# Designing a minibinder against a cyanobacterial DUF1830 protein

The target is a DUF1830 domain-containing protein from Cyanophyceae.

Target sequence: MEISVLPLVANHATTGLCYYQNATSQVQLLRIRQTLEKVIFPGDRILFHAAPEDTLDIYSSTPTGFMQIDRIACSQLQVIES

Starting binder sequence: QALERLVEELAKNGGSKYSPEEMRDILRRYRRYVRRYGRSREEVEAFAREIARISGAPELYSAILPYLLA

Modelled complex:
Amino acid sequence: MEISVLPLVANHATTGLCYYQNATSQVQLLRIRQTLEKVIFPGDRILFHAAPEDTLDIYSSTPTGFMQIDRIACSQLQVIES
Amino acid sequence: QALERLVEELAKNGGSKYSPEEMRDILRRYRRYVRRYGRSREEVEAFAREIARISGAPELYSAILPYLLA
């Protein structure tokens, strides 16, 4: 089994392609460590590279600011071909 | 116009993770999102702060906010 490694956000040699869709009606900010910070609008989809041990932190826009609403292991977001 | 100058300033400040085209799209889409869903001023202020921070230009918060609330 081979894992495709593209180093845009990778710290290690074993990164894979991941997929996330904002299925909410809220604007979100996606963060992986200090390096990936992406605004993602309702319905948008994003492909990104991450190590399986990375976590995707998801912040939602609320009246009191961006609040973390989820943390997902990037291993859970990998495209099947990995 | 005012959006284009703002986009150019945000993109020009070195740490920006967005191109001018991406920034313009984000700002326009966020303003539409505010209108569609009726977001509070506090929420819009928080977004403006985050966009200024992400762009490496926290001082541009005061230019971003009026655009988002218009």

Every structure and every effect on binding described here is computed rather than measured.

## Helices 2 and 3 of the binder

Trial 1. Does R29K + E43A + I51T improve predicted binding, or is it a liability?

Prediction: It's a large liability. The template, meaning the best design so far, remains the starting sequence. There, binder R29 in helix 2 lies against target F41 and forms a salt bridge with target D44. In helix 3, binder E43 hydrogen-bonds to target S61 and rests on target S61, T62 and P63, while binder I51 grazes target V39. The variant has no reliable placement on the target, and this trial alone cannot show which change is responsible.

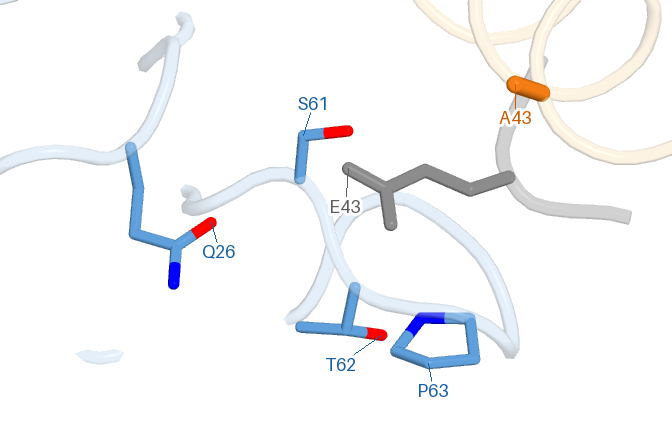
E43A overlaid on the template's pose, with the old side chain in gray, the new one in orange and target Q26, S61, T62 and P63 in blue. These views use one predicted model apiece and draw its polar contacts as dashes; the text follows the consensus of the predictions, so the two can differ.

Trial 2. Would you say R28V raises predicted binding?

Prediction: It doesn't; binding is about flat, and the template stands. Neither arginine nor valine at this helix 2 position keeps a steady contact with the target, so the charge here probably contributes little to the interface.

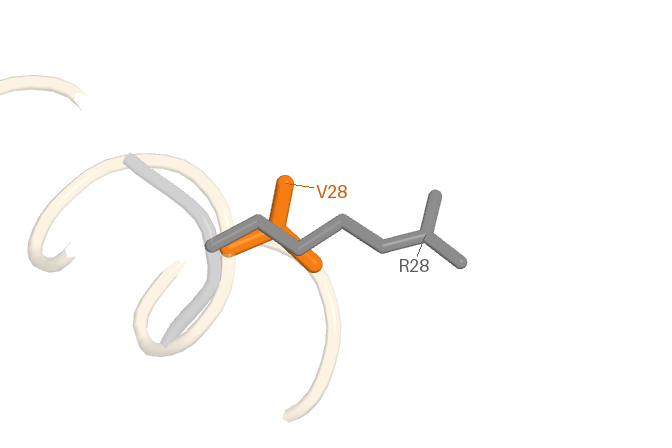
R28V, with no target residue near enough to draw.

Trial 3. Is modelled binding tighter or looser after R29S?

Prediction: Looser, so the template keeps R29. Serine still touches target F41, and binder Y33 now meets that ring too, but the salt bridge to target D44 is gone. Arginine likely suits this spot because its long side chain can lie along an aromatic ring while presenting a positive charge to the nearby aspartate.

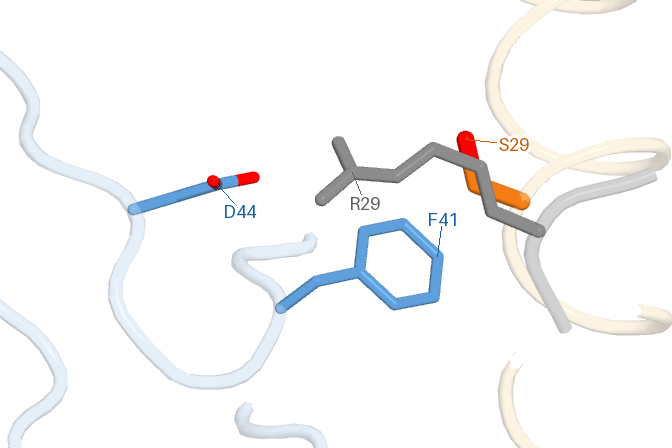
R29S beside target F41 and D44.

Trial 4. Is I51T an upgrade over the template for predicted binding?

Prediction: No, it's a downgrade and is dropped. Binder I51 only brushes target V39, and threonine makes no steady contact. So faint a contact hardly explains the result. The smaller, more polar side chain may instead weaken the packing that holds helix 3 in place.

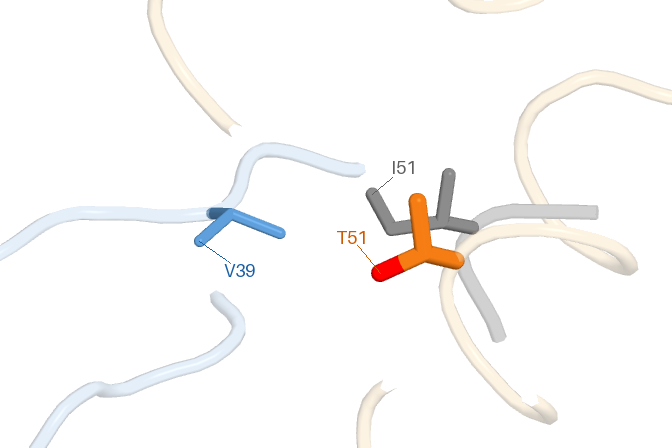
I51T near target V39.

Trial 5. After E43A, does predicted binding go down?

Prediction: Yes, it goes far down, and the template keeps E43. Alanine's methyl group cannot make glutamate's hydrogen bond to target S61, and it offers much less surface to target T62 and P63. No dependable bound arrangement emerges, which suggests that binder E43 is an anchor. This change alone is enough to produce a large drop like that in trial 1.

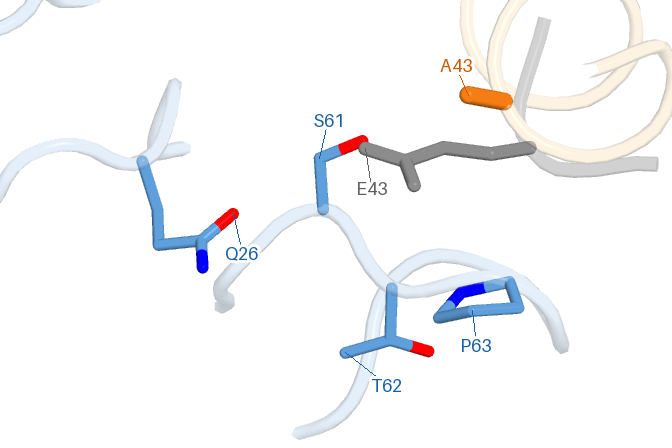
E43A overlaid on the template's pose, with target Q26, S61, T62 and P63.

## The binder's tyrosines and the surrounding interface

Trial 6. Is predicted binding better after Y18H + Y37L, or not?

Prediction: Not better; it is about unchanged, and neither change is kept. Binder Y18, in a loop, hydrogen-bonds to the backbone of target E37 and V39 and leans on target K38. Histidine retains only the K38 contact. In helix 2, binder Y37 has no steady partner, whereas leucine just reaches target S25. Either the lost hydrogen bonds matter little or the two changes offset each other.

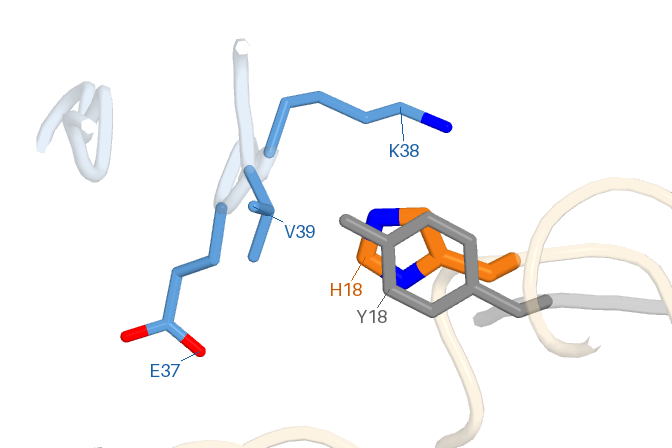
Y18H beside target E37, K38 and V39.

Trial 7. Does Y33Q + R53N improve modelled binding, or is it a liability?

Prediction: It's a liability, and the template stands. Binder Y33 in helix 2 lies across target Q26 and V27, hydrogen-bonding to Q26 and the V27 backbone. Glutamine merely skims target F41 and P42. In helix 3, asparagine loses the salt bridge from binder R53 to target E37, and binder F47 also slips off target V39. Losing either the aromatic ring or the positive charge could account for the decline.

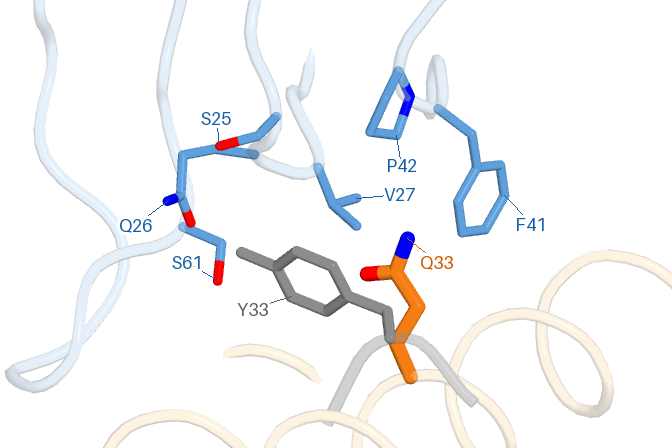
Y33Q among target S25, Q26, V27, F41, P42 and S61.

Trial 8. Would you say A2S + Y30L + E50V raises predicted binding?

Prediction: It does, and all three changes enter the template. Binder position 2, in helix 1, has no steady target contact either way. At position 30 in helix 2, leucine keeps tyrosine's contacts with target V27 and F41. At position 50 in helix 3, valine keeps glutamate's contact with target F66 and adds target L29.

Meanwhile, binder F47 trades target V39 for target V27 and S61, and binder K17 loses its salt bridge to target E37. A nonpolar valine plausibly suits the target's leucine and phenylalanine better than a charged glutamate does, but none of these changes is tested alone.

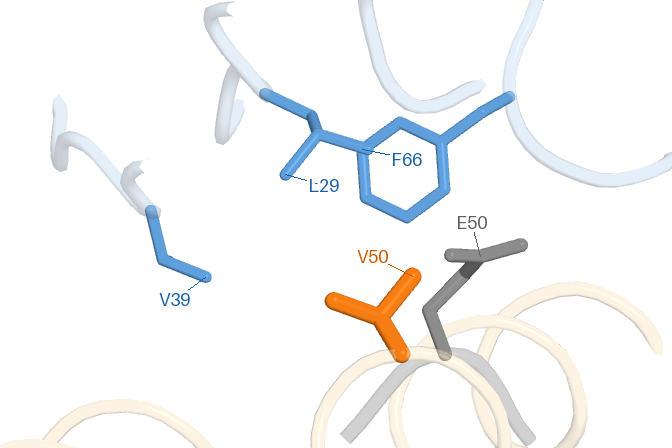
E50V with target L29, V39 and F66.

Trial 9. Is binding expected to be tighter or looser after Y18E + S40W + E43T?

Prediction: Looser, so none is carried forward. Binder Y18 rests on target K38 and hydrogen-bonds to the target V39 backbone; glutamate replaces this with a salt bridge to K38. At binder loop position 40, tryptophan presses against target P63, where serine made a hydrogen bond to the backbone.

Threonine at binder position 43 bonds to the backbone of target T62 and P63 but gives up glutamate's packing and its bond to target S61. Binder R39 also loses its hydrogen bond to target Q26. The new contacts apparently fail to make up for the old, though the blame cannot be divided.

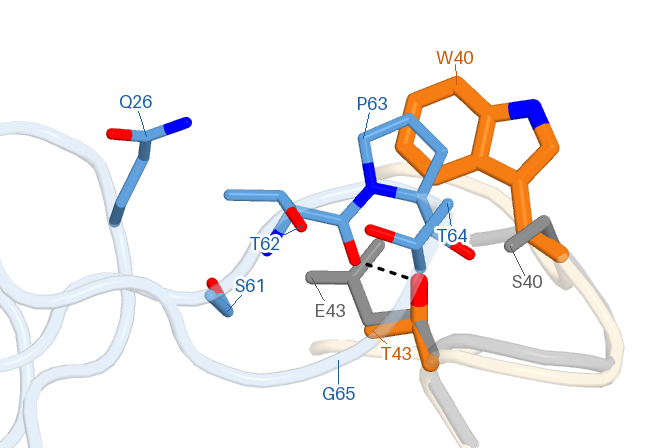
E43T and S40W with target Q26 and the stretch from S61 to G65.

## Side-chain packing along the binder's helices

Trial 10. Is I26L an upgrade over the template for modelled binding?

Prediction: Yes, it's an upgrade, and L26 joins the template. In helix 2, binder I26 only grazes target F41, whereas leucine settles against target V39 and F41. The two side chains are equal in size, but leucine branches farther from the backbone, which probably fits this nonpolar patch better. Its greater preference for helices may also help.

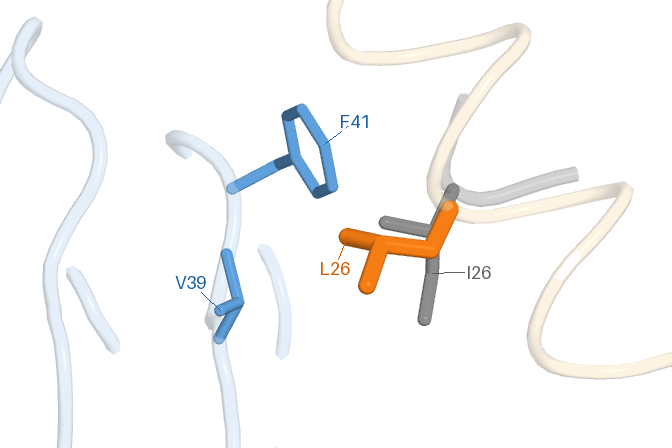
I26L beside target V39 and F41.

Trial 11. After A46E, is binding expected to go down?

Prediction: Yes, it goes down, and the template keeps A46. Both alanine and glutamate at this helix 3 position sit against target G65, while binder L30 loses touch with target V27 in the variant. Glycine lets a helix approach closely, so a larger, charged side chain may be awkward here, although the contacts do not establish that.

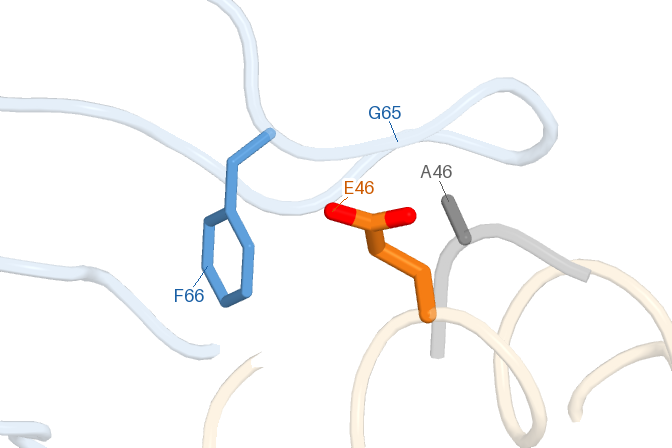
A46E beside target G65 and F66.

Trial 12. Is modelled binding better after Y37G, or not?

Prediction: Better, yes, and G37 enters the template. Neither residue at this position, late in helix 2, holds a steady target contact, so the contacts do not explain the gain. Glycine might ease the turn into the following loop. Binder L30 again loses target V27, so that loss is unlikely to explain trial 11 by itself.

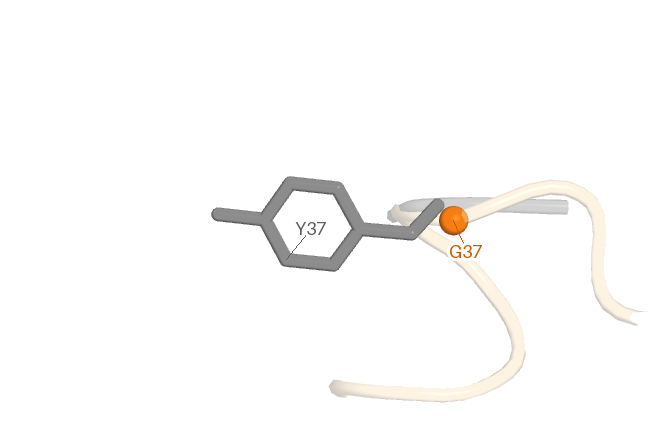
Y37G with the old binder overlaid on the new pose and no target residue near enough to draw.

Trial 13. Does L10M improve predicted binding, or is it a liability?

Prediction: Neither; it's about neutral, and the template keeps L10. This helix 1 position has no steady target contact with either nonpolar side chain. Binder Y33 gains a hydrogen bond to the backbone of target S25, a reminder that an added contact need not mean a better design.

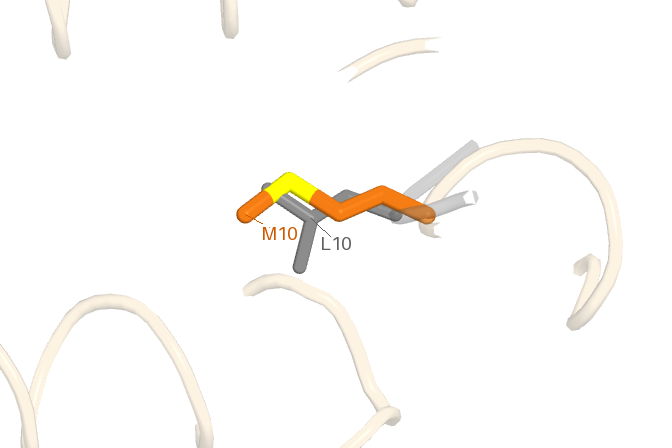
L10M, with no target residue within drawing distance.

## Around the target's P63 loop and nonpolar surface

Trial 14. Would you say S40P + A70Q raises modelled binding?

Prediction: It does, and both changes join the template. Binder S40 touches target P63 and hydrogen-bonds to its backbone; proline keeps only the packing. Binder E43 gains a backbone-to-backbone hydrogen bond with target P63, and binder L30 regains target V27. Binder Y33 parts from target P42, and binder R39 loses its bond to target Q26.

Proline may stiffen the loop leading into helix 3 in a useful shape. Position 70, the binder's last, has no steady target contact before or after, which makes S40P the likelier cause, though it is not tested alone.

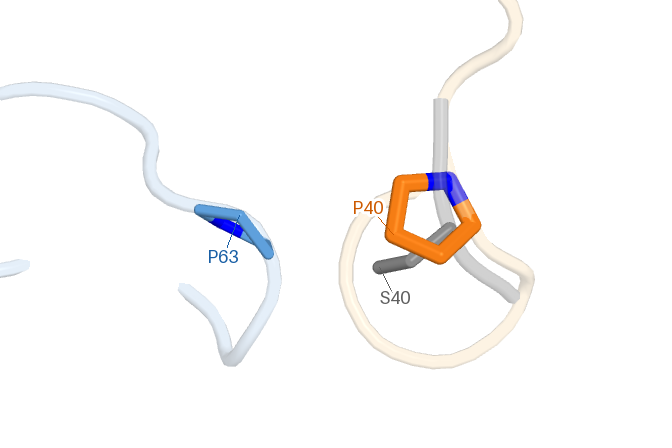
S40P beside target P63.

Trial 15. Is predicted binding tighter or looser after E43L?

Prediction: Looser, so E43 stays. Leucine lies against target S61, T62 and G65, but the hydrogen bond to target S61 and the contacts with target P63 disappear. Binder Y33 also loses its packing against target Q26 and its bond to the target V27 backbone. Together with alanine and, less directly, threonine, this suggests that the site favors glutamate's combination of reach and a polar tip.

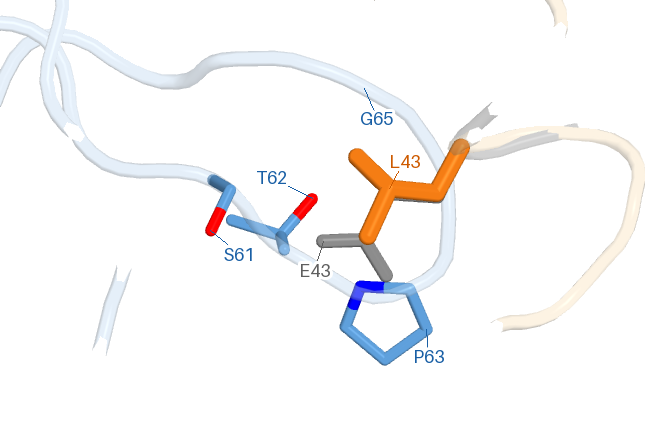
E43L with target S61, T62, P63 and G65.

Trial 16. Is L30K + V50L an upgrade over the template for predicted binding?

Prediction: No, it's a large downgrade, and both changes are dropped. In the template, binder L30 meets target V27 and F41, and binder V50 meets target L29 and F66. The variant cannot be placed with confidence, so its contacts are unknown. Lysine would bring a charge to a nonpolar patch, and leucine might crowd the space that valine fills. Either or both could be responsible.

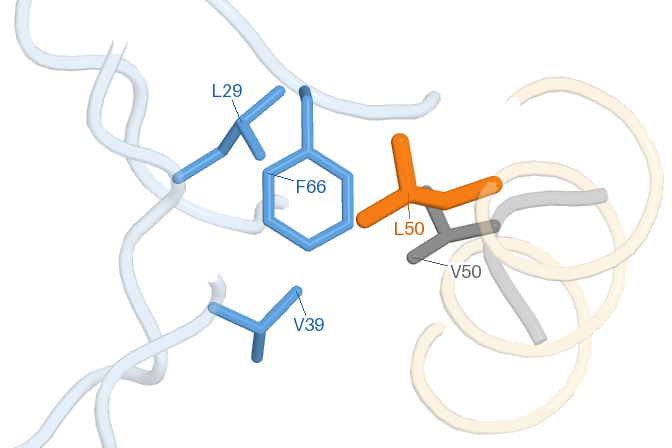
V50L with target L29, V39 and F66.

Trial 17. After Y33S + I54Y, does modelled binding go down?

Prediction: Yes, it falls sharply, and the template stands. Binder Y33 covers target Q26 and V27 and hydrogen-bonds to target S61 and the V27 backbone, while binder I54 in helix 3 rests against target E37. How the variant would sit on the target is uncertain. Serine is probably too short to do tyrosine's work, and a bulky ring at binder position 54 may not fit, but the two effects cannot be separated.

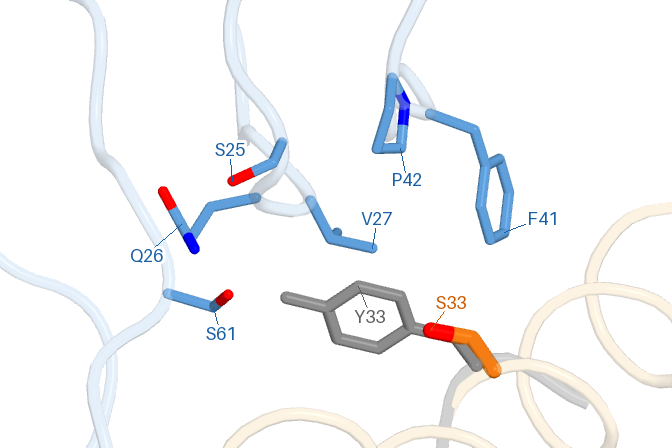
Y33S overlaid on the template's pose, with target S25, Q26, V27, F41, P42 and S61.

## The whole interface

The best design comes from trial 14 and carries A2S + I26L + Y30L + Y37G + S40P + E50V + A70Q. Its predicted binding is far better than that of the starting design, and its interface is modelled with confidence.

Final binder sequence: QSLERLVEELAKNGGSKYSPEEMRDLLRRLRRYVRRGGRPREEVEAFARVIARISGAPELYSAILPYLLQ

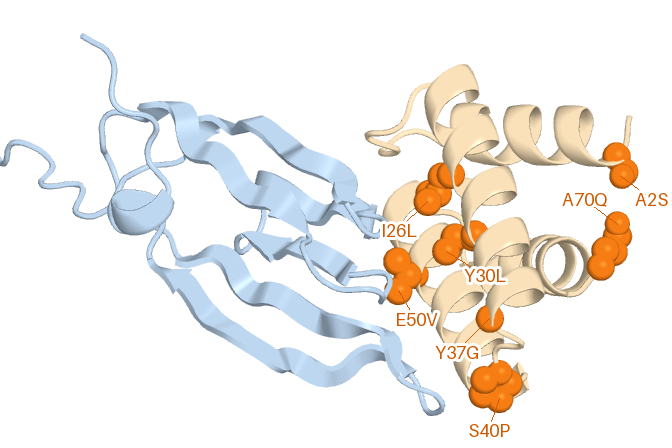
The final complex, with the target in pale blue, the binder in pale orange and the side chains that differ from the start as orange spheres.

The predictions favor a binder that covers the target's nonpolar surface with well-fitted nonpolar side chains. Binder L26 and L30 lie over target V27, V39 and F41, while binder F47 and V50 together meet target V27, L29 and F66. Of these, only L26 shows its benefit in a change made alone.

Around that surface, they favor specific polar partners. The clearest is glutamate at binder position 43, against target S61 to P63, followed by arginine at 29 for target F41 and D44. Tyrosine at 33 for target Q26 and V27, and arginine at 53 for target E37, also appear worth keeping, though that evidence comes from combined changes. Elsewhere in the binder, the predictions prefer a small alanine at 46 opposite target G65, isoleucine at 51, glycine at 37 and probably proline at 40.

The predictions argue against replacing binder E43, trading R29 for a short neutral residue, or placing glutamate at 46 or threonine at 51. With less certainty about the individual causes, they also disfavor a charge at binder position 30, losing the ring at 33, and extra bulk at 50 or 54.